The target was a DUF4262 domain-containing protein from Actinophytocola sp. Its site was a mostly helical surface with adjoining loops, offering a nonpolar patch along with basic and acidic side chains. The binder was a nanobody. All structures and binding effects described here were computed, and none was measured.

Target sequence: MCEICDGKTYEQARREMFARIAEHDYTKVSVRGEEEGDVIHPGVTYSVGLWAVHSAPELIVVGARGHAYEVVDAYARRVVSGERFRSGRLYRSFFGGVPALLQEVDRNQYDEWLCSAFQLYPDGDFPVLQLVWPNCYGSWPWEPGWEHCEPQPVLTATGMPDVDLPLPRRAG

Starting nanobody: QVQLQESGGGLVQAGGSLRLSCAASGSISRFYVMTWYRQAPGKQREWVATMLVNGNTSYASSVEGRFTLSRDNAKNTVYLQMNSLKPEDTAVYYCNLLDPYGNYWGQGTQVTVSS

Backbone model:
């Protein structure tokens, strides 16, 4: 189910999104995380517009609270300047040298995680990359020991990255 | 502030071709999405094809390979070239433009494909 923020009508939200994209070539959508009993539902931040304007994948960041907004902006600005990124590659330029994986998002995940993007792409035909990073203990989201951090589900069909494992760990 | 006019519909034999036009006039935003929809009698409106402002296109699986979008920016017109038409393509075809200011529809153009 698509979540429309803050009680705005669907049409209101769409117009505001389109206006921001017309002015800035992209906009960001943020959905605040929440706790439901013992279950933590992570927040998400993603871009909308980069595909329509620059033919580049949108970016989604799951978790990362105070950093997600800045990371999406950093990616978007580099895309707008002409830089392009590939799924399955590690990048150290988003989190101060910490390795992060760009991973293609499975199309079946779009309805749950990228709801507002359908206002621009009603057919769901747009590419998305997720930026996935290890926690401060050097563990990746699919590895043991992640349960003490905000969840970072990997948005593939299986929940596992589409790359050969293991990946480099952050030095402790 | 945007007016859309479809044209190019008509009666055609199965296997034939038609080219629909959607001409936009008025205050055209730098950012918009152009979409073709169709509606057959007694059926829900069906998405057909979309053109993004950068020119990228996408198509419903039922028409992919047979229908092609193109654009003439000098005329503010998007074309839907429909080849290898089938009786099931019979419908009223609607052009839609979404921009920061509104959601605009044309009046529709009838396409009838006889068997």
């Amino acid at each position: 189910m698509c979540e429309i923020c803050d009680g705005k009508t669907y049409e209101q939200a769409r117009r505001e999104m389109f206006a921001r994209i017309a002015e800035h070539d992209y906009t960001k959508v943020s959905v605040r995380g929440e706790e439901e009993g013992d279950v933590i539902h992570p927040g998400v931040t993603y871009s909308v517009g980069l595909w329509a304007v620059h033919s580049a994948p949108e970016l989604i960041v799951v978790g990362a609270r105070g950093h997600a907004y800045e990371v999406v902006d950093a990616y978007a600005r580099r895309v707008v300047s002409g830089e392009r990124f590939r799924s399955g590659r590690l990048y150290r330029s988003f989190f101060g040298g910490v390795p992060a994986l760009l991973q293609e998002v499975d199309r079946n995940q779009y309805d749950e995680w990228l709801c507002s993007a359908f206002q621009l792409y009603p057919d769901g035909d747009f590419p998305v990359l997720q930026l996935v990073w290890p926690n401060c203990y050097g563990s990746w989201p699919w590895e043991p020991g992640w349960e003490h951090c905000e969840p970072q589900p990997v948005l593939t069909a299986t929940g596992m990255p589409d790359v050969d494992l293991p990946l480099p760990r952050r030095a402790g | 502030q945007v007016q859309l006019q479809e044209s190019g519909g008509g009666l055609v034999q199965a296997g034939g071709s038609l080219r629909l036009s959607c001409a936009a006039s008025g205050s055209i935003s730098r950012f918009y999405v152009m979409t073709w929809y169709r509606q057959a009698p007694g059926k829900q409106r069906e998405w057909v094809a979309t053109m993004l402002v950068n020119g990228n296109t996408s198509y419903a699986s039922s028409v992919e390979g047979r229908f092609t979008l193109s654009r003439d920016n000098a005329k503010n017109t998007v074309y839907l070239q429909m080849n290898s038409l089938k009786p099931e393509d019979t419908a009223v075809y609607y052009c839609n433009l979404l921009d920061p200011y509104g959601n605009y529809w044309g009046q529709g153009t009838q396409v009838t494909v006889s068997s």

Numbering runs sequentially along each chain and follows no antibody scheme. Each candidate was compared with the parent sequence, the best design up to that point.

The first candidate changed Pro100 to Ala in CDR3, where the proline rested against target Phe18 and Ala19. The mutation was predicted to destabilize the complex greatly and was dropped. No reliable binding mode emerged, suggesting that the ring supplied packing or loop rigidity that alanine could not.

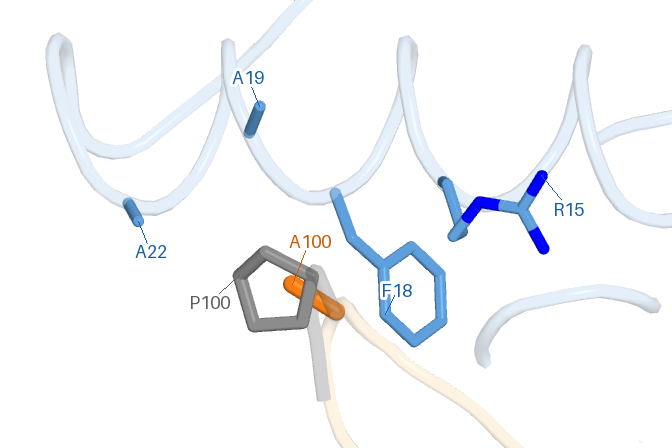
Pro100 to Ala, with the old side chain in gray, the new one in orange, and target Arg15, Phe18, Ala19 and Ala22 in blue. Each close-up shows one of several predicted models, with close polar atoms joined by dashes; the description keeps to bonds found in a majority of the models.

In CDR1, Val33 to Phe enlarged a side chain that touched target Phe18. This was predicted to be very harmful, and valine stayed. The nanobody could not be placed with confidence, perhaps because a second aromatic ring crowded the target's own.

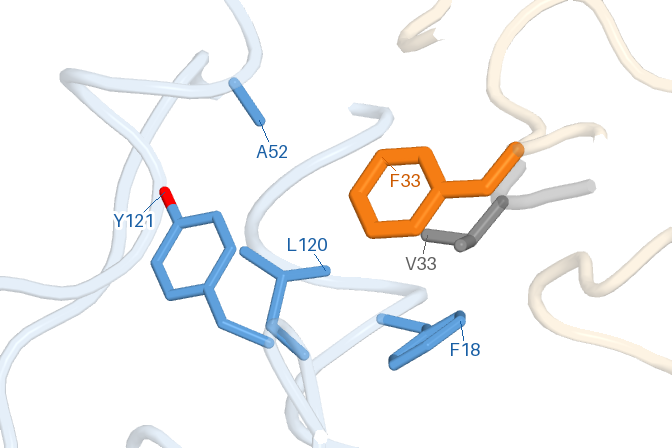
Val33 to Phe beside target Phe18, Ala52, Leu120 and Tyr121.

Pro100 to Leu put a larger nonpolar group at the CDR3 contact with target Phe18 and Ala19. It was predicted to be strongly deleterious and was discarded. The binding mode was uncertain, as with alanine, so proline's shape or backbone constraint probably mattered more than hydrophobicity alone.

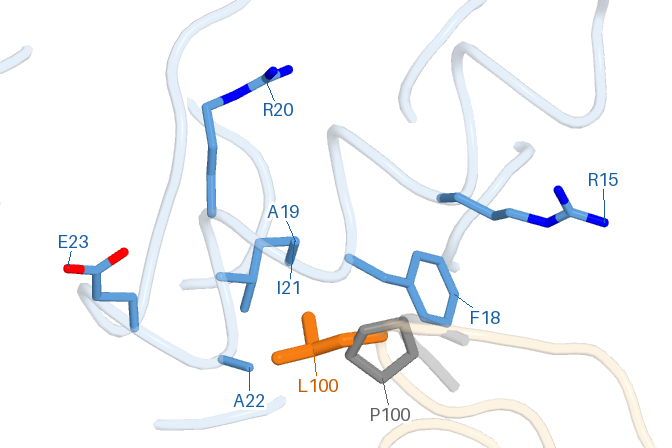
Pro100 to Leu, overlaid on the parent pose, near target Phe18, Ala19 and Ala22.

One candidate combined Asn54 to Asp in CDR2 with Asn103 to Ala in CDR3. Asn54 hydrogen-bonded to target Ser55 and the backbone of target Trp51 and Ala52, while Asn103 only grazed target Glu11 and Arg14. Together the mutations were predicted to destabilize the complex severely, and neither was kept. No dependable pose was found. A negative charge near backbone carbonyls could be costly, but the two effects could not be separated.

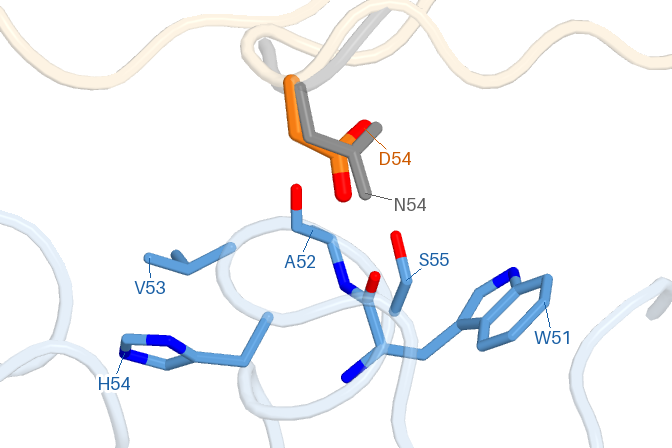
Asn54 to Asp, overlaid on the parent pose, with target Trp51 through Ser55.

Asp99 to Trp altered a CDR3 residue whose backbone hydrogen-bonded to target Arg14. The change was predicted to be highly deleterious, so the parent sequence stood. The model gave no trustworthy interface. Since the original bond used the main chain, the bulky indole may have acted by distorting the loop.

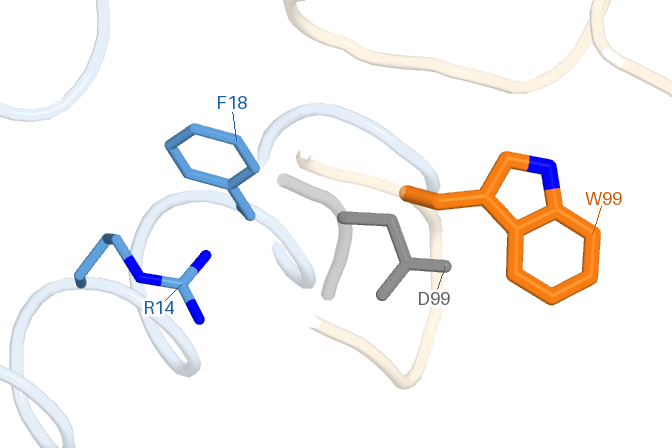
Asp99 to Trp, overlaid on the parent pose, with target Arg14 and Phe18.

Leu52 to Asn made a CDR2 side chain polar where it lay against target Ala52 and Tyr121. Predicted to be very harmful, it was set aside. Docking was uncertain, plausibly because an amide is costly to bury against a methyl group and an aromatic ring.

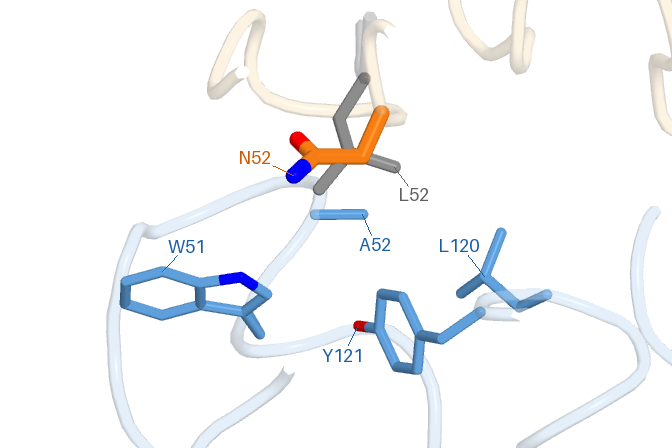
Leu52 to Asn, overlaid on the parent pose, near target Ala52 and Tyr121.

Phe31 to Arg replaced a CDR1 ring nestled among target Phe18, Ile21, Ala22, Ala52, Val53 and Leu120. The mutation was predicted to be roughly neutral and was not adopted. Arg31 took over the salt bridge to target Asp25 and the hydrogen bond to the target Ala22 backbone, both of which binder Arg30 lost. Elsewhere, binder Val53 reached target Phe18, binder Pro100 met target Ala22, and binder Asn96 bonded to target Arg14. This rearrangement probably offset the missing aromatic packing.

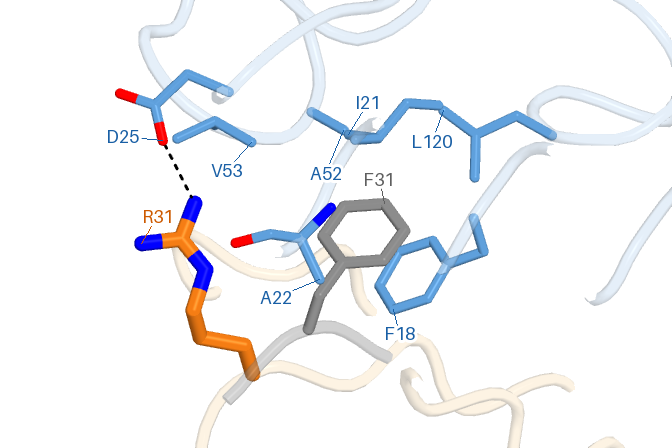
Phe31 to Arg among target Phe18, Ile21, Ala22, Asp25 and Leu120.

Asn54 to Arg brought a long, positive side chain to the CDR2 position that bonded to target Trp51, Ala52 and Ser55. A large destabilization of the complex was predicted, and the candidate was rejected. It had no convincing pose, possibly because arginine could not fit so close to the target backbone.

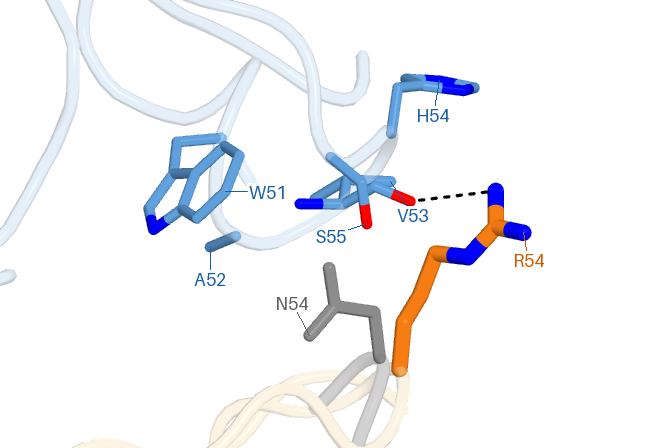
Asn54 to Arg beside target Trp51 through Ser55.

Asn103 to His changed the CDR3 residue that brushed target Glu11 and Arg14. It was predicted to be strongly deleterious, and asparagine remained. No reliable complex was obtained, a result that such faint original contacts did not explain.

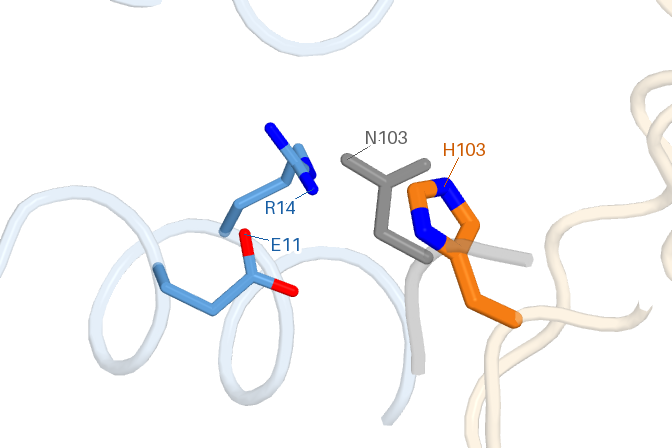
Asn103 to His near target Glu11 and Arg14.

Asn54 to Ser shortened the CDR2 side chain at target Ser55 and the backbone of target Trp51 and Ala52. This was predicted to stabilize the complex greatly, and the candidate became the parent sequence. Ser54 kept the bonds to the target backbone, though not the one to Ser55, and binder Asn56 now lay against target Trp51 and bonded to its backbone. The small hydroxyl side chain probably let the loop settle more snugly.

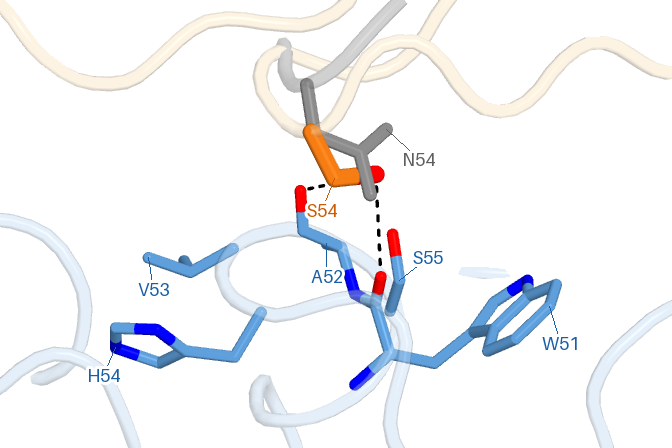
Asn54 to Ser beside target Trp51 through Ser55.

Ser29 to Pro in CDR1 was paired with Leu98 to Glu in CDR3. Ser29 scarcely reached target Ala22, whereas Leu98 leaned on target Arg14 and Phe18. The pair was predicted to be beneficial, and both mutations were carried forward. Pro29 made no lasting target contact. Glu98 formed salt bridges with target Arg14 and Arg15 while still touching Phe18, and the backbone bond from binder Asp99 moved from target Arg14 to Arg15. Charge pairing was a plausible cause, although proline might also have stiffened CDR1, and neither mutation was tested alone.

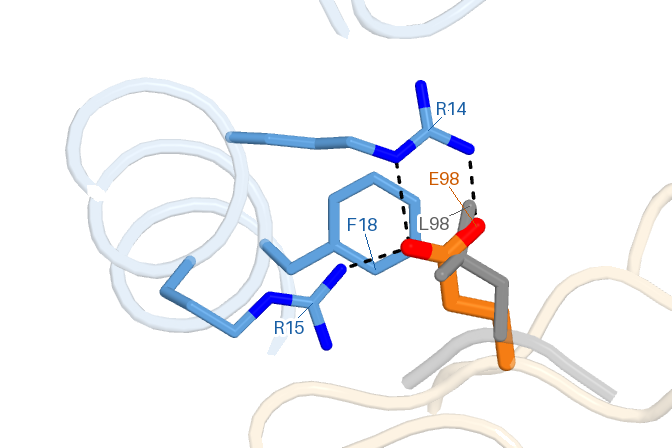
Leu98 to Glu with target Arg14, Arg15 and Phe18.

Leu52 to Asp introduced a charge at the CDR2 contact with target Ala52 and Tyr121. It was predicted to be severely harmful, so leucine was retained. As with asparagine, the pose was unresolved, suggesting that this spot needed nonpolar packing.

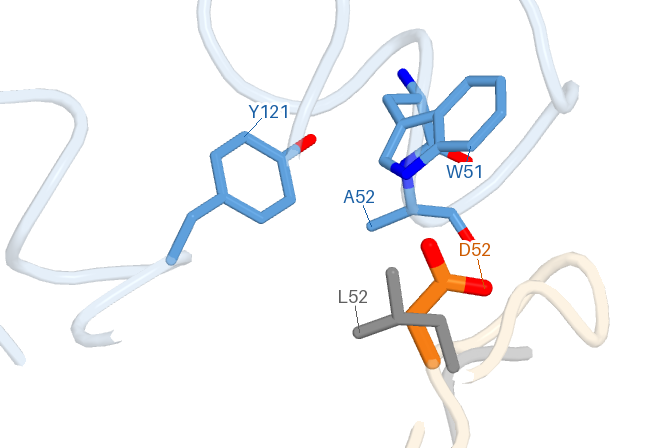
Leu52 to Asp, overlaid on the parent pose, with target Trp51, Ala52 and Tyr121.

Another candidate carried Arg30 to Val in CDR1 and Ser58 to Thr in CDR2. Arg30 paired with target Asp25 and bonded to the target Ala22 backbone, while Ser58 bonded to target Asp123 and touched target Asp125. The combination was predicted to be deleterious and was not kept. Thr58 preserved the serine's contacts and added packing against target Asp123, but Val30 had no persistent partner. Losing the salt bridge seemed the likelier cause, though it was not isolated.

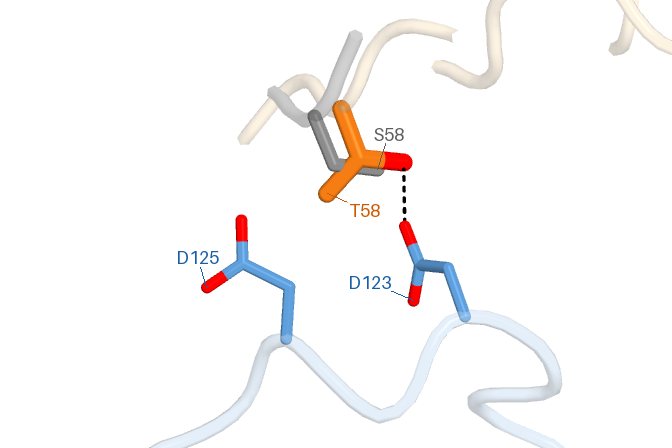
Ser58 to Thr with target Asp123 and Asp125.

Binder Val53 to Ala trimmed a CDR2 residue that shared a main-chain hydrogen bond with target Ala52. The mutation was predicted to destabilize the complex, and the parent sequence was unchanged. Ala53 only skimmed target Ala52, so the branched valine may have helped hold the backbone in bonding position.

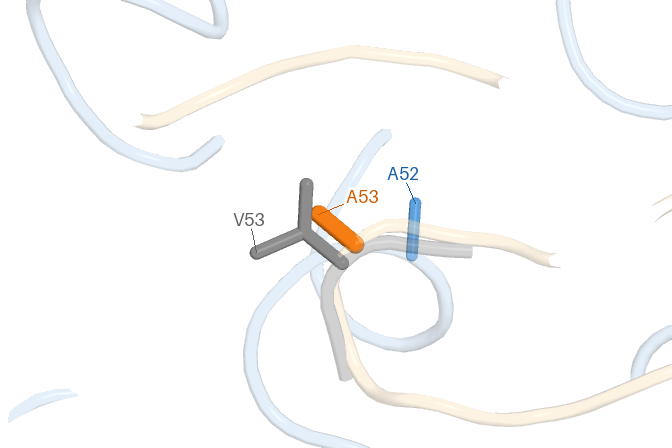
Binder Val53 to Ala beside target Ala52.

Ser54 to Asn restored the original CDR2 residue, where serine bonded to the backbone of target Trp51 and Ala52 and touched target Val53 and Ser55. The reversal was predicted to be very harmful, and serine stayed. Asn54 bonded to target Trp51, Ala52 and Ser55, but binder Val53 lost its bond to target Ala52, and binder Asn56 lost those to target Trp51 and Ser55. The larger residue apparently made its contacts at its neighbours' expense.

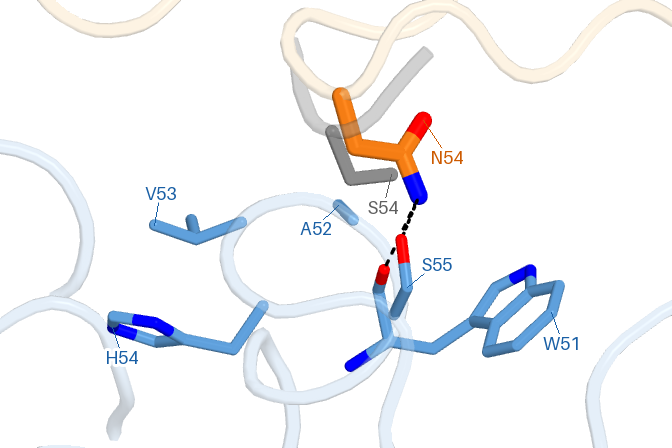
Ser54 to Asn beside target Trp51 through Ser55.

The best design carried Ser29 to Pro, Asn54 to Ser and Leu98 to Glu. Its interface was modelled with confidence, and the mutations together were predicted to stabilize the complex greatly relative to the start.

Final nanobody: QVQLQESGGGLVQAGGSLRLSCAASGSIPRFYVMTWYRQAPGKQREWVATMLVSGNTSYASSVEGRFTLSRDNAKNTVYLQMNSLKPEDTAVYYCNLEDPYGNYWGQGTQVTVSS

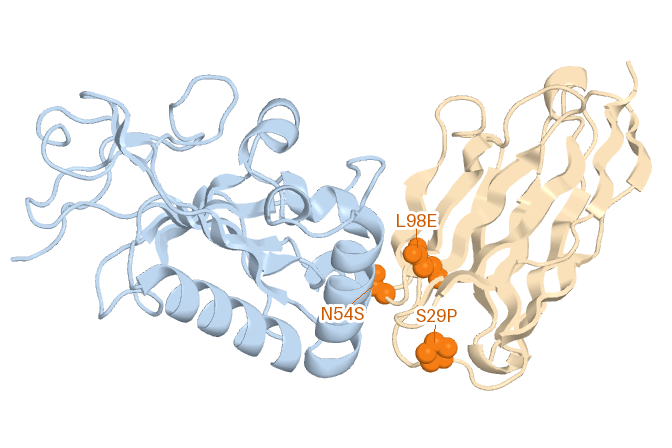
The whole final complex, with the target in pale blue, the binder in pale orange and the mutated side chains as orange spheres.

Overall, the predictions favored a CDR2 fitted closely to the backbone of target Trp51 and Ala52, with a small, polar Ser54 supported by binder Val53 and Asn56. They favored nonpolar packing from binder Leu52 on target Ala52 and Tyr121, and from compact Val33 and rigid Pro100 on target Phe18. Binder Phe31 covered the nonpolar patch, although arginine was tolerated there with rearranged contacts. Around this core, the preferred design matched the target's charges: basic Arg30 with target Asp25, the Ser58 hydroxyl with target Asp123, and acidic Glu98, introduced alongside Pro29, with target Arg14 and Arg15. On the binder, the predictions argued against polar residues at 52, side chains larger than serine at 54, bulky aromatics at 33 or 99, trimming Val53, and replacing Pro100, Asn103 or probably Arg30.